Nanobody variants against bacterial phosphatidylserine decarboxylase

Target, bacterial phosphatidylserine decarboxylase (possibly a single domain): MHDDLNKQFREAYQKASNTKQKLPQDIMLKLYAYYKQAVQGDHFPFTPDFNIRNAFKFNAWAQLKGIPSDEAKQEYINLVNSIIK

Starting nanobody, numbered sequentially along the chain: QLQLQESGPGLVKPSETLSLTCTVSGGSVSLQWYGWGWIRQPPGKGLEWIGHIYFDESTDYNPSLENRVTISVDTSKNQFSLKLSSVTAADTAVYYCARRSAYEDDPLNVDVRGQGTLVTVSS

Predicted starting complex, target first:
């Protein structure tokens, strides 16, 4: 059963979304990538994005190909809790 | 509780600059995990994304408009703004300010939006 994992994941999301703490860009990319892998699974490049900022985050997400949702949730939780109070 | 309210002139002359402000209450424009931006809907047409600004003042603009658009943020007033230069009748639309999560990749899929304000470009 994954009720505790899903609760912790939701709590980590709220914590990250509401923090006023400035996070380094590489941490922001990791948080984005683990979240997307957890919620949507593998990245599928349907259309190239002409915004360079999107390219960095989509590449970070694509590097997580094959990571299961529960593992991505745990990695997201761990990263949020290690960096954000 | 978070509320976004557009303000600015409803009538702008051709070739002039359209200028709008969005006042944010019940939240903070300084939150890193959100983009703050503008979308518009011309009469009888679909929504068009204009651009977003982030806490670090970096911007993403719709390429079709980027040469005419400036979005700014004023954290001391908890506001952000739109300037669209050299307007024509094609810029007549309802303009909405909006917040978008950094996790959302579709710039039109916003989580909070203002009521919108009609701006007419006319002599």
């Amino acid at each position: 059963m994954h009720d505790d994992l899903n609760k912790q994941f939701r709590e980590a999301y709220q914590k990250a979304s509401n923090t006023k703490q400035k996070l380094p860009q590489d941490i922001m990319l990791k948080l984005y990538a683990y979240y997307k892998q957890a919620v949507q699974g593998d990245h599928f490049p349907f259309t190239p994005d002409f915004n360079i900022r999107n390219a960095f985050k989509f590449n970070a997400w694509a590097q997580l190909k094959g990571i299961p949702s529960d593992e991505a949730k745990q990695e997201y939780i761990n990263l949020v809790n290690s960096i954000i109070k | 509780q978070l509320q976004l309210q557009e303000s600015g002139p409803g009538l702008v002359k051709p070739s002039e600059t359209l200028s709008l402000t969005c006042t944010v209450s019940g939240g903070s424009v300084s939150l890193q995990w959100y983009g703050w931006g503008w979308i518009r809907q011309p009469p009888g047409k679909g929504l068009e994304w204009i651009g977003h600004i982030y806490f670090d003042e970096s911007t993403d603009y719709n390429p079709s408009l980027e040469n005419r658009v400036t979005i700014s943020v004023d954290t001391s007033k908890n506001q952000f703004s739109l300037k669209l230069s050299s307007v024509t009748a094609a810029d007549t639309a309802v303009y909405y300010c909006a917040r978008r999560s950094a996790y959302e990749d579709d710039p039109l899929n916003v989580d909070v939006r203002g009521q919108g304000t009609l701006v007419t470009v006319s002599s």

All structures and binding effects here are computed predictions, not experimental measurements.

1. Will changing Gln32 to Arg in CDR1 let the binder engage the target more strongly? Result: No, it is predicted to engage less strongly. Gln32 hydrogen bonds to the backbone of target Leu23 and rests against target Met28. The variant cannot be placed reliably, so loss of these contacts is only a possible cause.

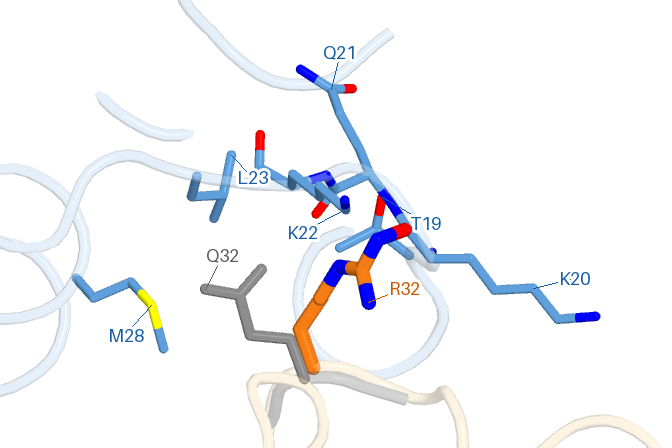
Binder Gln32 to Arg near target Leu23 and Met28, with the old side chain gray, the new one orange and target residues blue. In every panel, a dashed line is a polar contact in that particular model; the discussion ignores those that don't recur across predictions.

2. Is Phe55 to Tyr in CDR2 favourable or unfavourable for binding? Result: Neither; it looks neutral in the prediction. Either ring only grazes target Lys22, and although binder Trp33 gains contact with target Leu23, the starting design remains the current lead.

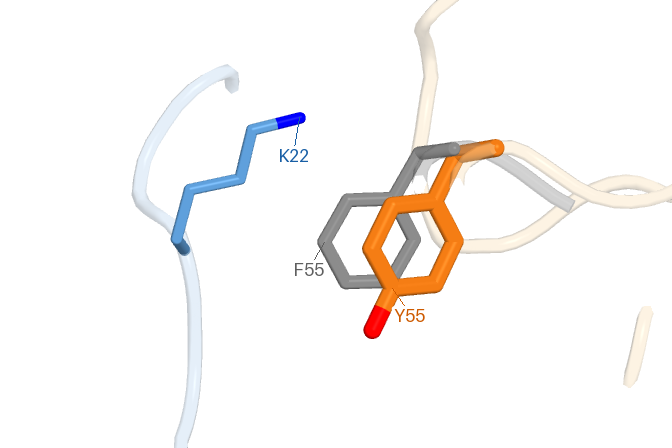
Binder Phe55 to Tyr beside target Lys22.

3. Which bin fits Ser101 to Trp in CDR3: stronger binder, weaker binder, or no change? Result: Weaker binder, by a large predicted margin. The small serine makes only slight contact with target Tyr13. A bulky indole may not fit there, though no dependable structure is available to confirm this.

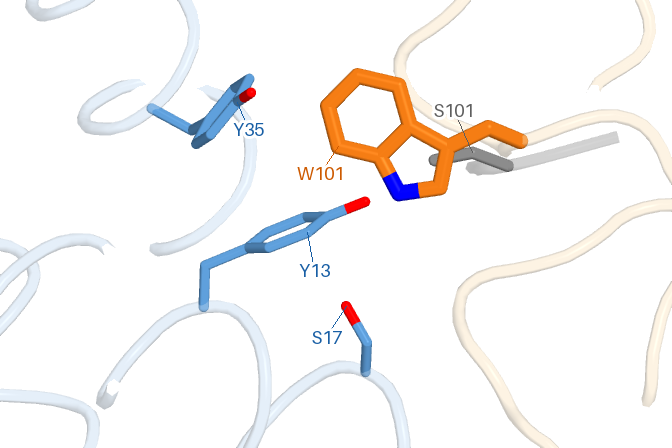
Binder Ser101 to Trp near target Tyr13, Ser17 and Tyr35.

4. Would a variant with Tyr34 to Thr in CDR1 and Asp105 to Tyr in CDR3 bind less well than the current lead? Result: Yes, far less well, as modelled. Binder Tyr34 lies against target Ser17, while Asp105 forms salt bridges with target Lys36 and Lys57, hydrogen bonds to target Tyr32 and touches target Phe58. Losing the charge could be costly, but the new geometry is uncertain and neither edit is isolated.

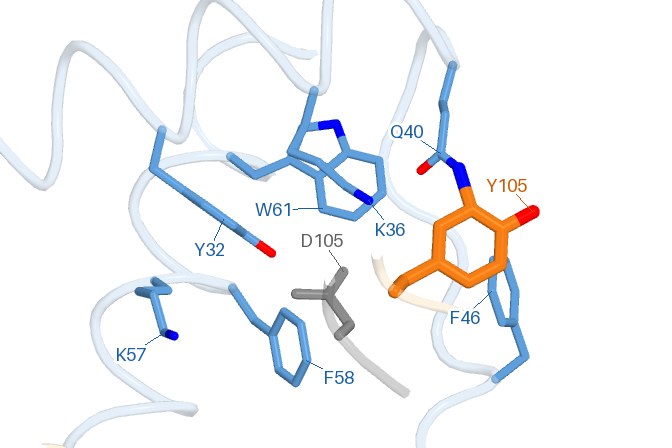
Binder Asp105 to Tyr among target Tyr32, Lys36, Lys57 and Phe58.

5. If Tyr103 to Glu in CDR3 were adopted, would it be worth keeping? Result: No, predicted binding declines sharply. Tyr103 nestles among target Tyr13, Tyr32, Tyr35 and Tyr76, hydrogen bonding to the last and, through its backbone, to target Lys36. The variant's placement is unresolved, but a short, charged side chain probably suits this aromatic pocket poorly.

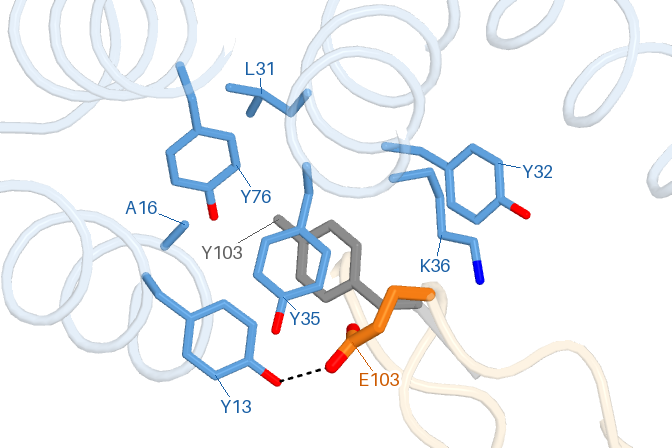
Binder Tyr103 to Glu among target Tyr13, Tyr32, Tyr35 and Tyr76.

6. Will Tyr103 to Phe let the binder engage the target more strongly? Result: No, less strongly, according to the prediction. Phenylalanine retains the ring but lacks the hydroxyl for bonding to target Tyr76. That suggests the hydroxyl matters, although the new contacts cannot be assigned with confidence.

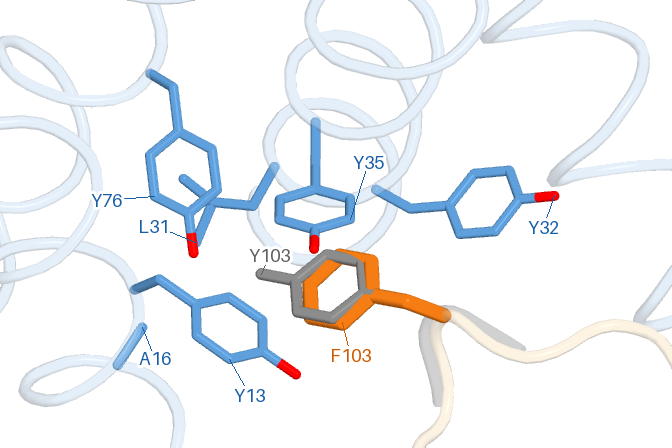
Binder Tyr103 to Phe near target Tyr13, Tyr35 and Tyr76.

7. Is pairing Ser101 to Phe with Asp105 to Ile in CDR3 favourable or unfavourable? Result: Unfavourable, with a large predicted loss. One edit adds bulk near target Tyr13, and the other removes the charge that pairs with target Lys36 and Lys57. No trustworthy arrangement emerges, and either or both may be responsible.

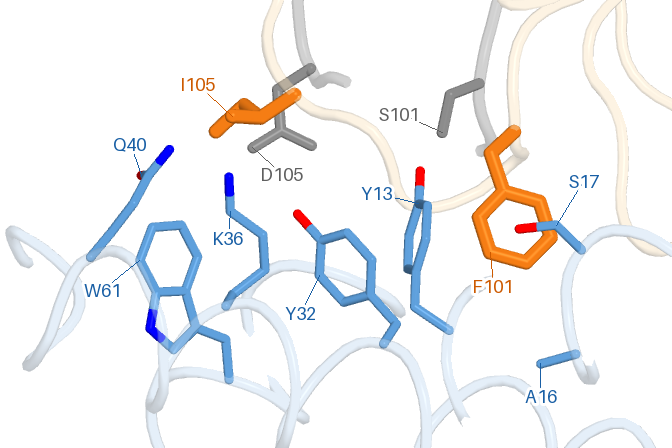
Binder Ser101 to Phe and Asp105 to Ile near target Tyr13, Tyr32 and Lys36.

8. Where does Asp60 to Glu in CDR2 belong: stronger binder, weaker binder, or no change? Result: No change is predicted. Asp60 has a hydrogen bond to target Asn51 and a salt bridge with target Arg53, whereas the longer glutamate merely brushes that arginine. These polar links apparently contribute little overall.

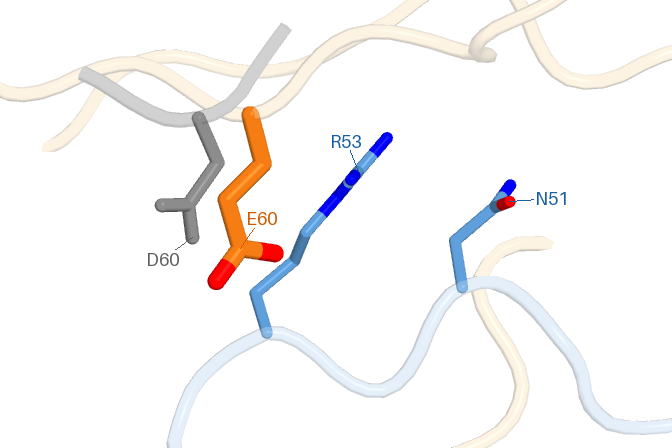
Binder Asp60 to Glu beside target Asn51 and Arg53.

9. Would the binder's Asp60 to Ile variant bind less well than the current lead? Result: No, it is expected to bind about as well. Isoleucine trades both polar links for packing against target Asn51, again suggesting that the charge is dispensable. Asp60 stays.

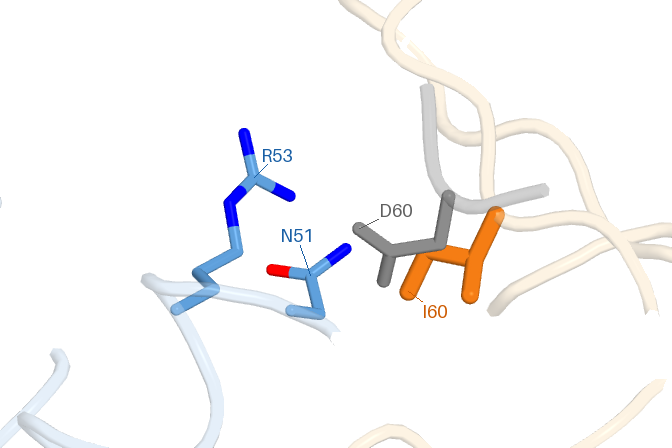
Binder Asp60 to Ile beside target Asn51 and Arg53.

10. If Ala102 to Leu in CDR3 were adopted, would it be worth keeping? Result: Yes, predicted binding improves, and this becomes the current lead. Alanine skims target Tyr32 and Lys57, and leucine also reaches target Met28. The contacts remain light, but the larger hydrophobic group may fill spare room.

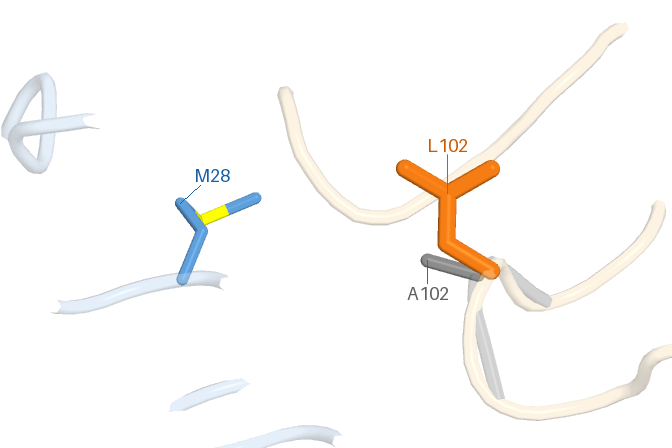
Binder Ala102 to Leu beside target Met28.

11. Will Leu102 to Phe let the binder engage the target more strongly? Result: Yes, more strongly as modelled, and the edit is carried forward. Light contacts become packing against target Met28, Tyr32, Arg53 and Lys57, and the Phe102 backbone hydrogen bonds to that lysine. Binder Trp33 also gains contact with target Leu23. The flat ring seems to fill the site better.

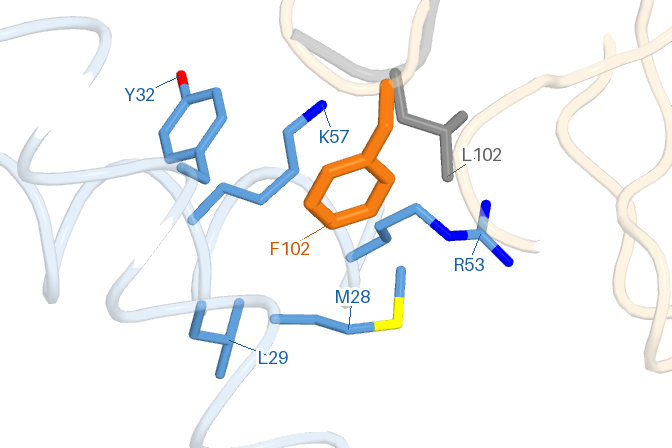
Binder Leu102 to Phe among target Met28, Tyr32, Arg53 and Lys57.

12. Is the binder edit Phe102 to Met favourable or unfavourable? Result: Unfavourable for predicted binding. Methionine preserves the backbone hydrogen bond to target Lys57 but loses the ring's packing, so a flexible hydrophobic chain appears to be an inadequate substitute.

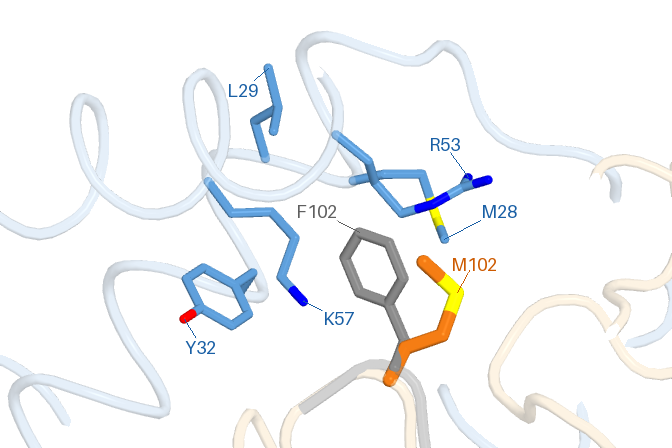
Binder Phe102 to Met among target Met28, Tyr32, Arg53 and Lys57.

13. Which bin fits Leu31 to Ile in CDR1 plus Ser101 to Asp in CDR3: stronger binder, weaker binder, or no change? Result: Weaker binder, as computed. Binder residue 31 stays in light contact around target Ser17 and Lys20. Asp101 gains a hydrogen bond to target Tyr13, and binder Arg100 no longer sits near the like charge of target Lys57, but binder Phe102 loses its packing with target Arg53. These mixed changes single out neither edit.

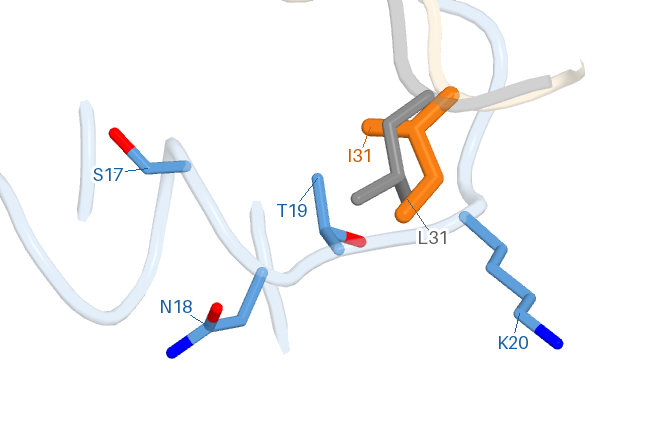
Binder Leu31 to Ile near target Ser17, Asn18, Thr19 and Lys20.

14. Would the binder's Ser101 to Ile variant bind less well than the current lead? Result: Yes, less well in the prediction. Isoleucine presses more closely against target Tyr13 than serine does, yet binder Phe102 loses its packing with target Arg53. A larger residue here may disturb the seating of CDR3.

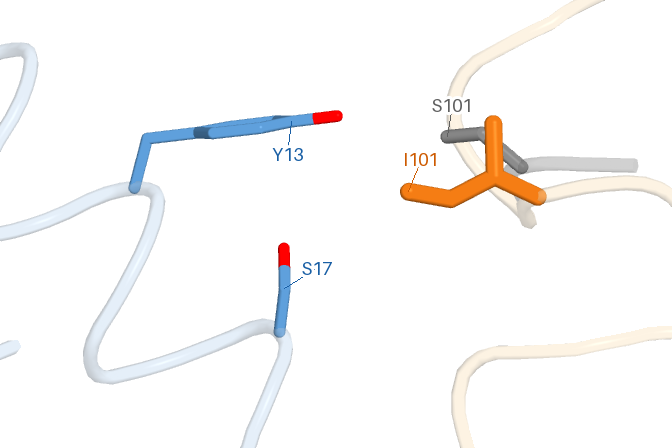
Binder Ser101 to Ile beside target Tyr13 and Ser17.

15. If Ser58 to Trp in CDR2 and Glu104 to Asp in CDR3 were adopted, would they be worth keeping? Result: No, computed binding declines. Binder residue 58 exchanges a hydrogen bond to target Arg53 for contact with target Leu29, while either acid at 104 only grazes target Lys57. Binder Tyr54 loses its packing and Asp60 its salt bridge with target Arg53, and binder Ser30 loses a backbone hydrogen bond to target Lys22. Disruption around the arginine is plausible, but the edits are not tested separately.

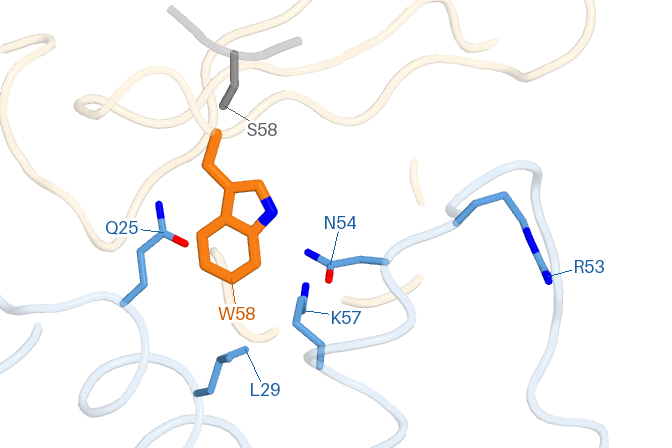
Binder Ser58 to Trp near target Leu29 and Arg53.

16. Will Asp105 to Ile alone let the binder engage the target more strongly? Result: No, predicted engagement is far weaker. Isoleucine still lies against target Tyr32 and Phe58 and adds target Asn54, but the hydrogen bond to that tyrosine and both lysine salt bridges disappear. Packing between binder Phe102 and target Arg53 goes too. Hydrophobic contact apparently cannot replace the carboxylate.

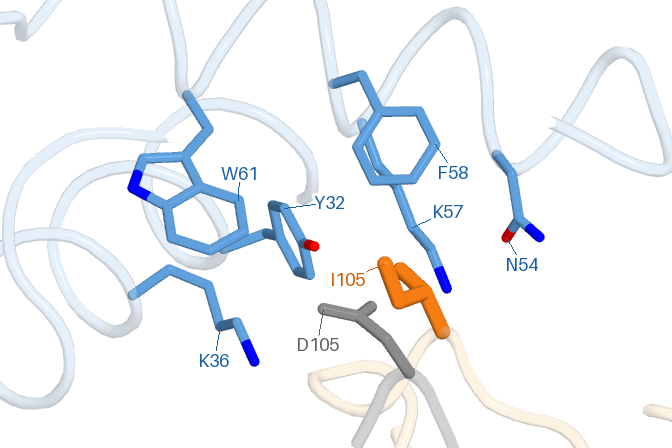
Binder Asp105 to Ile among target Tyr32, Lys36, Lys57 and Phe58.

17. Is Trp33 to Phe in CDR1 favourable or unfavourable? Result: Favourable for predicted binding, so it joins the current lead. Phenylalanine keeps contact with target Ser17, Leu23, Met28 and Leu31, and replaces a hydrogen bond to the backbone of target Ala16 with packing. The smaller ring may fit this largely nonpolar patch better. Elsewhere, target Lys57 loses both its like-charge neighbour, binder Arg100, and its salt bridge with binder Asp105. Binder Phe102 also stops packing against target Arg53, so that loss alone is unlikely to explain the earlier declines.

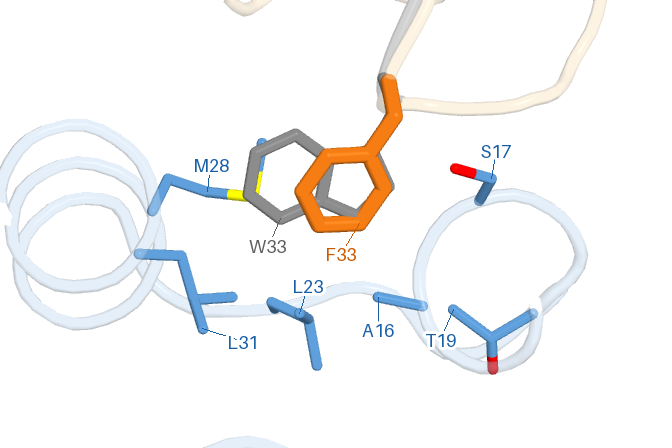
Binder Trp33 to Phe among target Ala16, Leu23, Met28 and Leu31.

18. Where does Tyr103 to Trp in CDR3 belong: stronger binder, weaker binder, or no change? Result: Weaker binder, as modelled. Tryptophan stays in the tyrosine pocket, reaches target Ala16 and Leu31, and hydrogen bonds to target Ser17 instead of Tyr76. Binder Gln32 gains a hydrogen bond to the backbone of target Gln21, while binder Phe33 loses its packing with target Leu31. As with phenylalanine, the missing bond to target Tyr76 may matter.

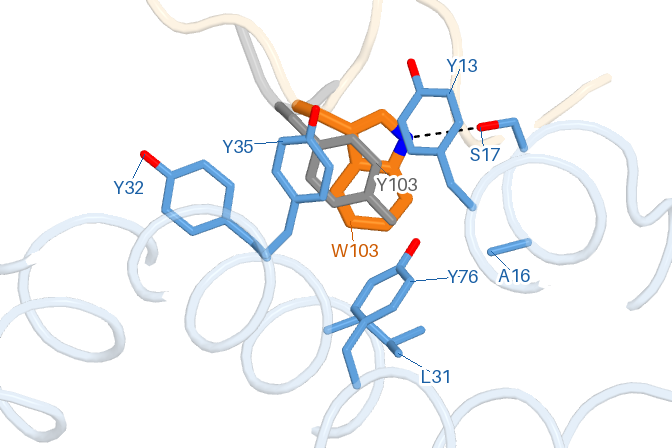
Binder Tyr103 to Trp near target Ser17, Leu31 and Tyr76.

19. Would a variant with Ser30 to Asp and Gly35 to Tyr in CDR1 bind less well than the current lead? Result: No, it is predicted to bind better, and both edits are kept. Where serine only brushes target Lys22, Asp30 forms a salt bridge and a backbone hydrogen bond. Binder Tyr35 hydrogen bonds to target Lys57, whereas glycine has no consistent contact. Binder Leu31 and Gln32 also settle against target Lys20 and Lys22, respectively. Either edit, or both, could supply the gain.

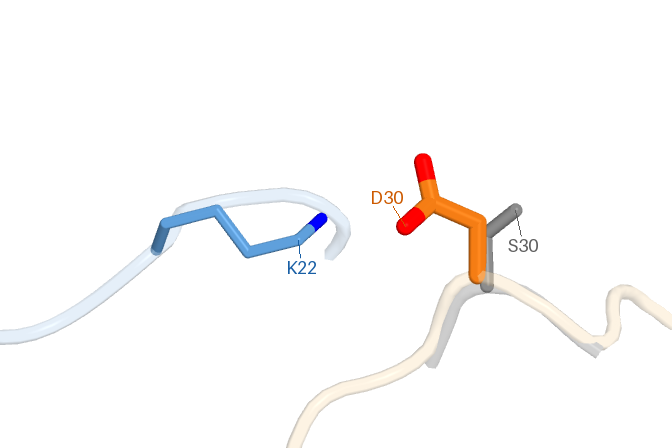
Binder Ser30 to Asp beside target Lys22.

The best design overall is variant 19, which carries Asp30, Phe33, Tyr35 and Phe102. Its interface is confidently modelled, and it is predicted to bind far better than the start.

Final nanobody: QLQLQESGPGLVKPSETLSLTCTVSGGSVDLQFYYWGWIRQPPGKGLEWIGHIYFDESTDYNPSLENRVTISVDTSKNQFSLKLSSVTAADTAVYYCARRSFYEDDPLNVDVRGQGTLVTVSS

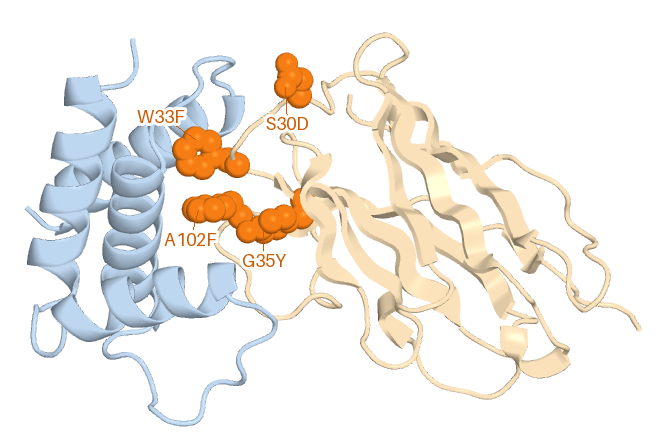
The final complex, with the target pale blue, the binder pale orange and side chains that differ from the start as orange spheres.

The predictions favour an interface carried by CDR3 and CDR1. In CDR3, they favour Phe102 against target Met28, Tyr32 and Lys57, Tyr103 in the tyrosine pocket with its hydroxyl reaching target Tyr76, and a negatively charged Asp105 beside target Lys36. In CDR1, they favour Gln32 bonding to the target backbone and Phe33 on the nonpolar patch, plus Asp30 and Tyr35, supported only as a pair, facing target lysines.

Binder positions 55 and 60 tolerate the substitutions tried. The predictions argue against enlarging binder Ser101, replacing Tyr103 even with another aromatic residue, removing the charge at 105, or putting arginine at 32. Added contact does not appear to compensate for losing a well-matched side chain.